Student: The target is a thermonuclease family protein from Rhodobacterales, with this sequence: MLPVLCIIASSGKLAANQTQVLGIVSHVRDVDTVELGGVAVRLNGIDGPELSERIGQEAKLFMAELVLNREVVCNLTGERSHDRLIGICYLNEEDIGAIAIRNGFALDCRRYSGGRYVGLETGAAIASIERASYC

The starting design is a 90-residue minibinder: MSIEEELRDSIALVRRFIAENFPDVPPDAEIELLYVKRSPDGREATYLFRTETRSGEELFFALRRLGRIIIIRELTEEQMLEEYLRLRSQ

Structure prediction before any mutation:
């Protein structure tokens, strides 16, 4: 790796591109995926229970009650998953993924979060939600 | 919203995005409009903006309005030129 880019990297502009999407939440697919005007955003670093499970349906309802028809701001990571953007989304400056985990509806996905939410996990969620193998 | 109101709103949104993510840009830095392309039906628009850091480094941004959704993306200079050419060719 040539060191020229490292010499320049002392500025405040280190990341290649930062992208923000904002809009009214029009739909909640599940606890970890929200739509802003039809644009799907997967919440980075959290893993919710499957919709085929009762707790997955309850988690989806929780997120819908939290954010549906409200303005959300999402800072995107730059990764994509088929039809979804990936980001961290905020309602009134509060991370909605963190809210879901704190309330027992999702777990931290350490591979993608670096452990960002592990301290927020509830004992009940740890006992009842199966961690995905890729987390 | 009028064209003038839309531009004012777009500048305000970009200024907030800059304040949150680019601490080396003064809060009162000029945000220069480089180009705007509006769709024929007026429902979509792309704004290209430029500003400078305290050290004089240039930063570029695209703000896209897609109905009720707004997308703000920081661009490298090369990406800004590519986007400008793409918009001009429409």
């Amino acid at each position: 790796m040539l060191p020229v880019l490292c010499i320049i990297a002392s500025s405040g502009k280190l990341a290649a591109n930062q992208t923000q999407v904002l809009g009214i939440v029009s739909h909640v697919r599940d606890v970890d995926t929200v739509e802003l005007g039809g644009v799907a955003v997967r919440l980075n670093g959290i893993d919710g229970p499957e919709l085929s499970e009762r707790i997955g349906q309850e988690a989806k309802l929780f997120m819908a009650e939290l954010v549906l028809n409200r303005e959300v701001v999402c800072n995107l990571t730059g990764e994509r998953s088929h039809d979804r953007l990936i980001g961290i989304c905020y309602l009134n400056e509060e991370d909605i993924g963190a809210i879901a985990i704190r309330n027992g509806f999702a777990l931290d996905c350490r591979r993608y979060s670096g452990g960002r939410y592990v301290g927020l996990e509830t004992g009940a969620a740890i006992a009842s939600i199966e961690r995905a193998s890729y987390c | 919203m009028s064209i003038e109101e839309e531009l004012r709103d777009s500048i305000a949104l970009v200024r907030r995005f800059i304040a949150e993510n680019f601490p080396d840009v003064p809060p009162d830095a000029e945000i220069e409009l480089l180009y705007v392309k509006r769709s024929p039906d007026g429902r979509e628009a792309t704004y290209l903006f430029r500003t400078e850091t305290r050290s004089g480094e240039e930063l570029f941004f695209a703000l896209r309005r897609l109905g009720r959704i707004i997308i703000i993306r920081e661009l490298t200079e090369e990406q800004m030129l590519e986007e400008y050419l793409r918009l001009r060719s429409q």

How does it sit?

Tutor: Binder strand 4 pairs with a target strand, with backbone hydrogen bonds from I70, I72 and E74 to target L22, Q20 and Q18, respectively. Binder helix 1 rests against target Q18 and Q20. All structures and binding effects here are predictions, and experiments might differ.

Student: Round 1 is E74D+L81I. Binder E74 also forms a salt bridge with target K13 and a backbone hydrogen bond to target N17. L81 has no lasting contact.

Tutor: The pair is computed to be neutral, so the start remains the template, the design being edited. D74 loses the salt bridge but keeps the strand pairing and adds a bond to the target Q18 backbone, which may compensate.

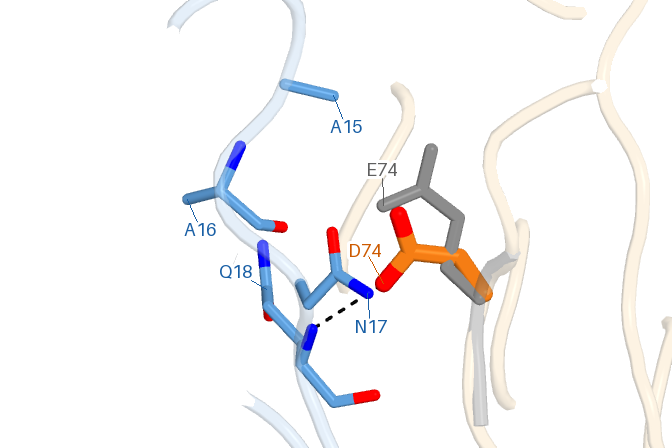
E74D near target A15, A16, N17 and Q18, with the old binder overlaid on the new pose (old side chain gray, new orange, target blue). These views use one predicted model apiece and draw its polar contacts as dashes; the discussion ignores those that don't recur across predictions.

Student: Round 2 is F17D+I72T. Binder F17 lies against target Q18 and Q20, and I72 pairs with that Q20.

Tutor: A large predicted loss, with no reliable placement of the binder. Removing both hydrophobic side chains may undermine the helix and strand, though neither substitution can be blamed alone.

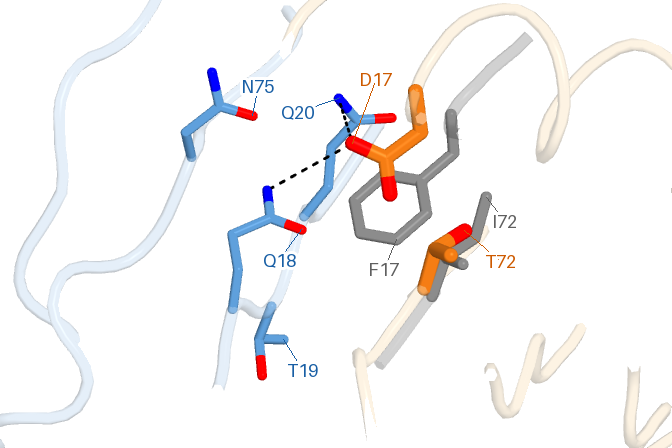
F17D+I72T with target Q18, T19, Q20 and N75.

Student: What about round 3, where F17S alone replaces that ring?

Tutor: The prediction hardly moves. S17 hydrogen-bonds to target Q20, perhaps making up for the ring's packing. Elsewhere, binder I69 leaves target V39, and binder E20 nears the like-charged target E93.

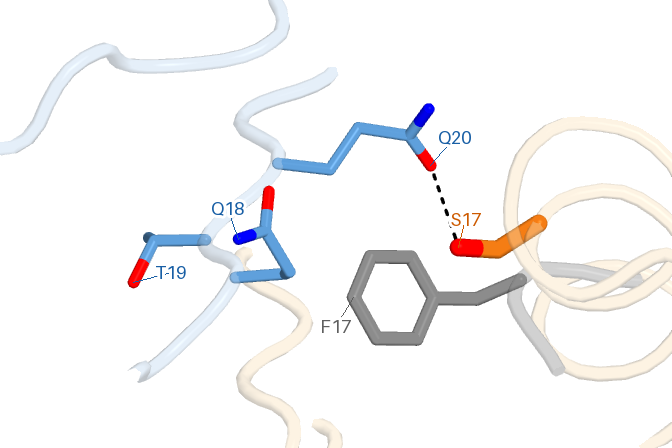
F17S with target Q18, T19 and Q20.

Student: Round 4, F17H+I71N, changes the ring again, along with the isoleucine resting on target V21.

Tutor: This is computed to be strongly unfavorable, and the pose becomes uncertain. Since position 17 tolerates serine, I suspect the polar asparagine facing a hydrophobic valine, but the pair doesn't isolate it.

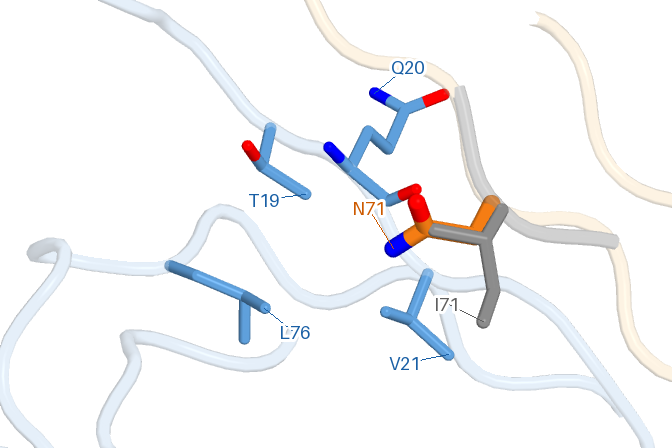
I71N overlaid on the earlier pose, with target T19, Q20, V21 and L76.

Student: Round 5 is E74Q, removing the charge opposite target K13.

Tutor: There is essentially no predicted change. Q74 keeps the backbone pairing, while binder N21 and Q79 lose their contacts with target Q18 and N17. The salt bridge again looks dispensable.

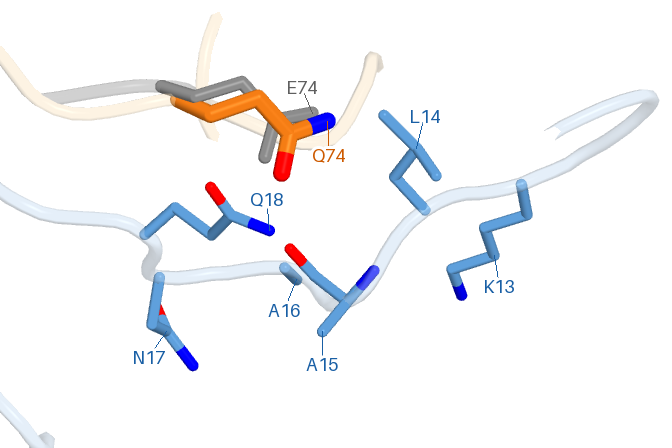
E74Q with target K13 through Q18.

Student: Round 6 is I72P, where the binder backbone bonds to target Q20.

Tutor: It brings a large predicted loss, leaving no dependable pose. Proline lacks an amide hydrogen and fits strands poorly, so it probably breaks the pairing at its center.

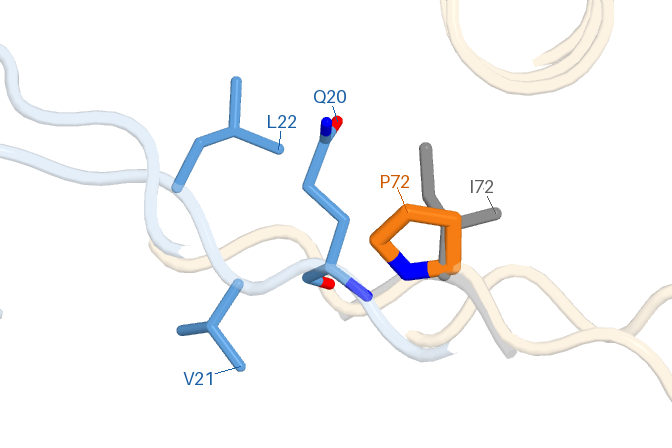
I72P overlaid on the earlier pose, with target Q20, V21 and L22.

Student: Round 7 is E74S+L75F. Binder E74 contacts target K13, N17 and Q18, while L75 grazes target N17.

Tutor: A predicted gain, and this becomes the template. S74 hydrogen-bonds to the backbone of target A16, N17 and Q18, while F75 only brushes target A16. Binder F22 meets target A15, and I69 leaves target V39. A short hydroxyl side chain plausibly suits this stretch of backbone, though F75 may contribute.

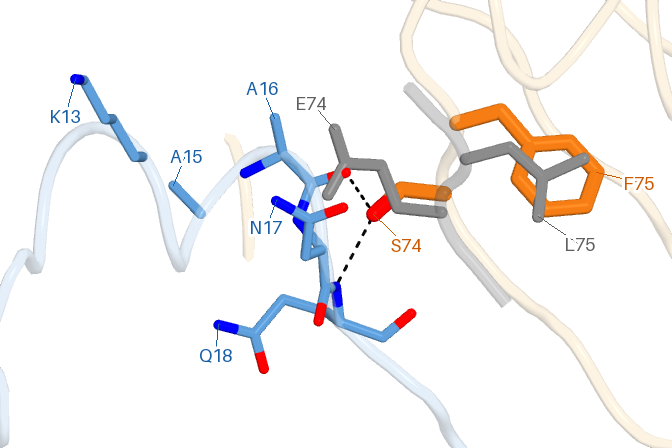
E74S+L75F with target K13 and A15 through Q18.

Student: Round 8 tries I71T, at the contact with target V21.

Tutor: That is computed to be unfavorable. T71 only skims target T19, Q20 and V21, although binder I69 picks up target G37. Position 71 seems to need hydrophobic packing.

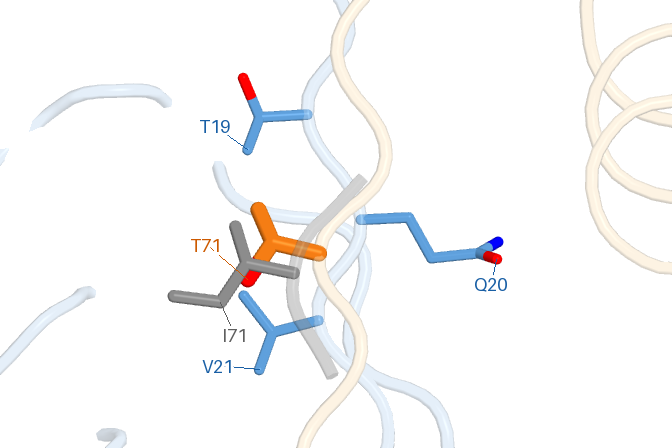
I71T with target T19, Q20 and V21.

Student: Round 9 is L13A+E20R. Binder L13 lightly touches target L22, and binder E20 hydrogen-bonds to target Q20.

Tutor: The predicted loss is large. Yet R20 lies against target Y90 and forms a salt bridge with target E93, while A13 grazes target Q20. The contacts don't explain it well; the lost hydrogen bond or weaker packing of helix 1 might.

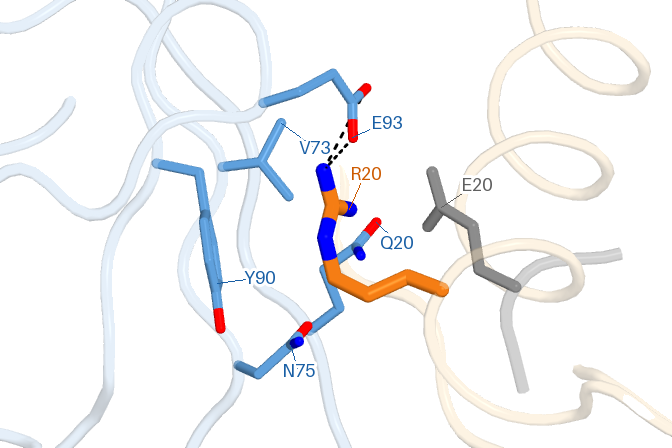
E20R with target Q20, V73, N75, Y90 and E93.

Student: In round 10, I71V+R73I changes the residues lying on target V21 and T19, respectively.

Tutor: The pair is computed to be favorable and is carried forward. The pose shifts: V71 still meets target V21, and I73 brushes target Q18 and T19. Binder R68 and I69 reach target G37 and V21, while F22 leaves target A15. Both new residues are nonpolar and favor strands, which may help this edge settle.

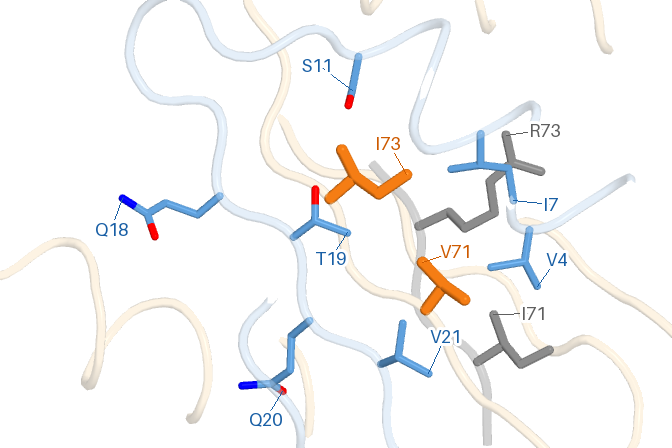
I71V+R73I with target V4, I7, S11 and Q18 through V21.

Student: Round 11 is N21L, where helix 1 leans on target Q18.

Tutor: This gives a predicted gain and joins the template. The pose shifts, with L21 still against target Q18. Leucine may cover that glutamine's methylene groups better.

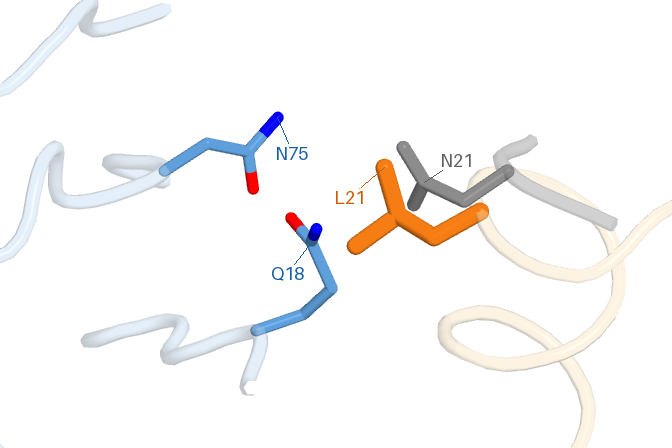
N21L with target Q18 and N75.

Student: Round 12 is R64Y+R65V, in strand 3. Neither arginine contacts the target consistently.

Tutor: It comes out about level in the predictions, so the template stays. Y64 reaches target I7 and binder L66 meets target V4, while V65 has no stable partner. Added contacts evidently don't guarantee a gain.

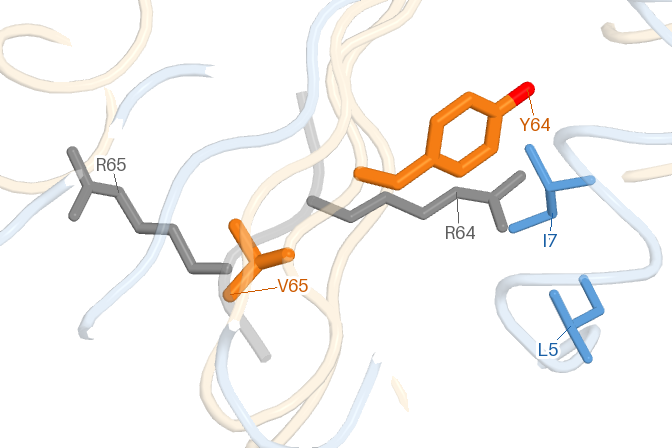
R64Y+R65V with target L5 and I7.

Student: And L59E+I70V in round 13? Binder L59 has no regular contact, while I70 both pairs with and packs against target L22.

Tutor: That is computed to be neutral and isn't kept. V70 preserves both interactions, which probably explains the tolerance. E59 grazes target K13, the pose shifts, and binder L21 loses its packing against target Q18.

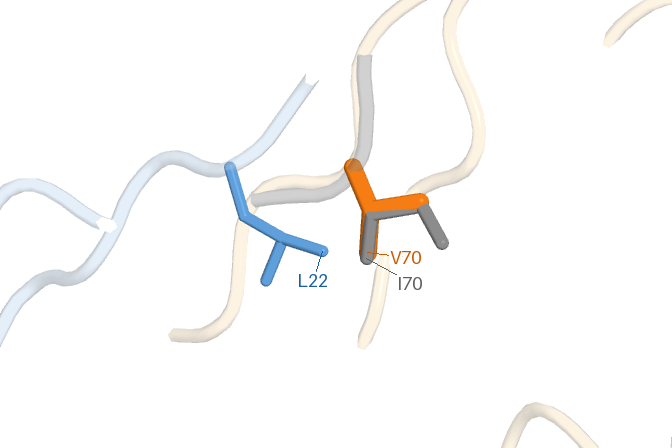
I70V with target L22.

Student: Round 14 is R64Y+R68E. Binder R64 has no steady partner, and R68, in a loop, touches target G37.

Tutor: A predicted gain makes this the new template. Y64 and L66 again meet target I7 and V4, and E68 stays on target G37. Binder E44 and I73 add contacts with target M1 and S11. Since R64Y gave no gain alongside R65V, its partner seems to matter: R68E may help, or R65V may have cancelled a benefit.

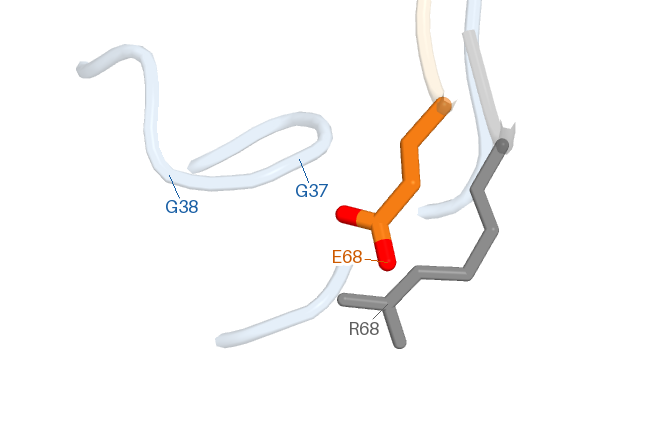
R68E with target G37 and G38.

Student: Round 15 is L21N+Q79F. Binder L21 now just brushes target Q18 and N75, and Q79 hydrogen-bonds to target N17.

Tutor: Together they are computed to be unfavorable. N21 rests on target Q18 and F79 on target S10, S11 and L14, while binder E44 leaves target M1. Undoing N21L is a likely cost, and losing the Q79 hydrogen bond may add to it.

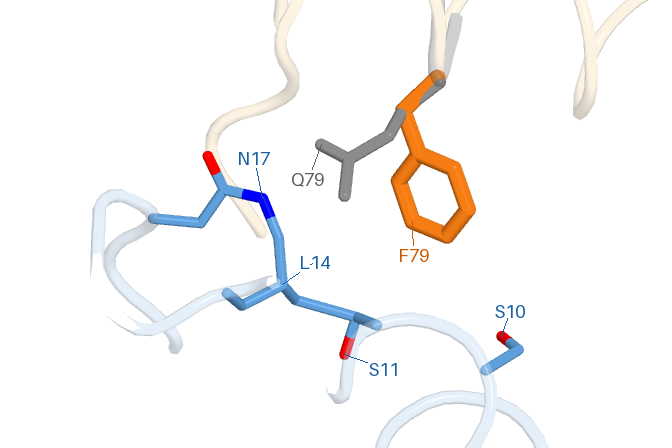
Q79F with target S10, S11, L14 and N17.

Student: Round 16 is E44L+R86Q. Binder E44 sits against target M1, and R86 barely reaches target L2.

Tutor: Predicted binding is about the same, and the template stands. Neither new residue holds a contact, suggesting that the old ones matter little. Binder I73 trades target S11 for N17, and E68 leaves target G37.

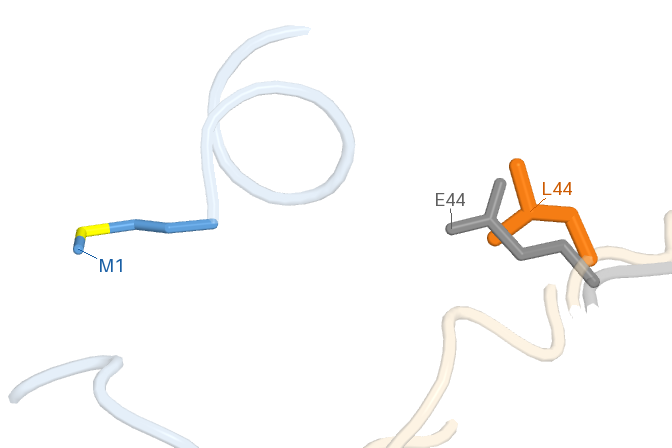
E44L with target M1.

Student: Which design comes out best overall?

Tutor: The round 14 design, N21L+R64Y+R68E+I71V+R73I+E74S+L75F, with a large predicted gain over the start and a confidently modelled interface. Its sequence is: MSIEEELRDSIALVRRFIAELFPDVPPDAEIELLYVKRSPDGREATYLFRTETRSGEELFFALYRLGEIIVIISFTEEQMLEEYLRLRSQ

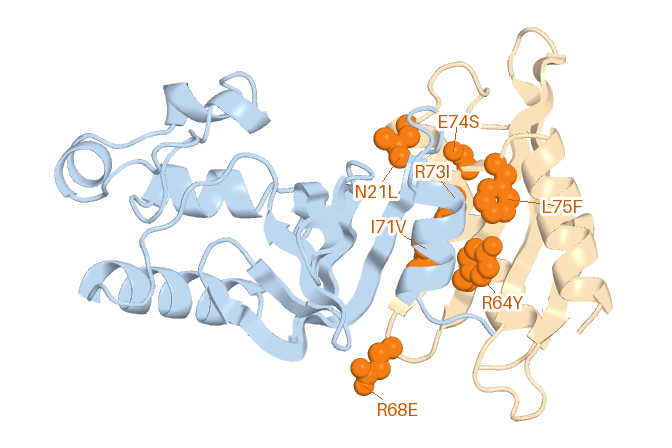
The final complex, with the target pale blue, the binder pale orange and the substituted side chains as orange spheres.

Student: So what does this target want from a binder?

Tutor: The predictions favor an unbroken strand pairing binder positions 70, 72 and 74 with target L22, Q20 and Q18. Along it they favor branched hydrophobic residues: I69 against target V4, V21 and L36, isoleucine or valine at 70 and 71, and I73 against target S11 and T19. Serine at 74 can bond to the target backbone, though it and I73 each arrived with a partner substitution.

On one flank, the favored design puts leucine at binder 21 near target Q18, and glutamate at binder 20 bonding to target Q20 and N75. On the other, binder Y64 and L66 cover I7 and V4 of the target helix. Binder Q79 keeps its bond to target N17, while the F17 ring and the salt bridge to target K13 appear optional.

The predictions argue against proline at binder 72, polar residues at 71, and the combinations F17D+I72T, L13A+E20R and L21N+Q79F.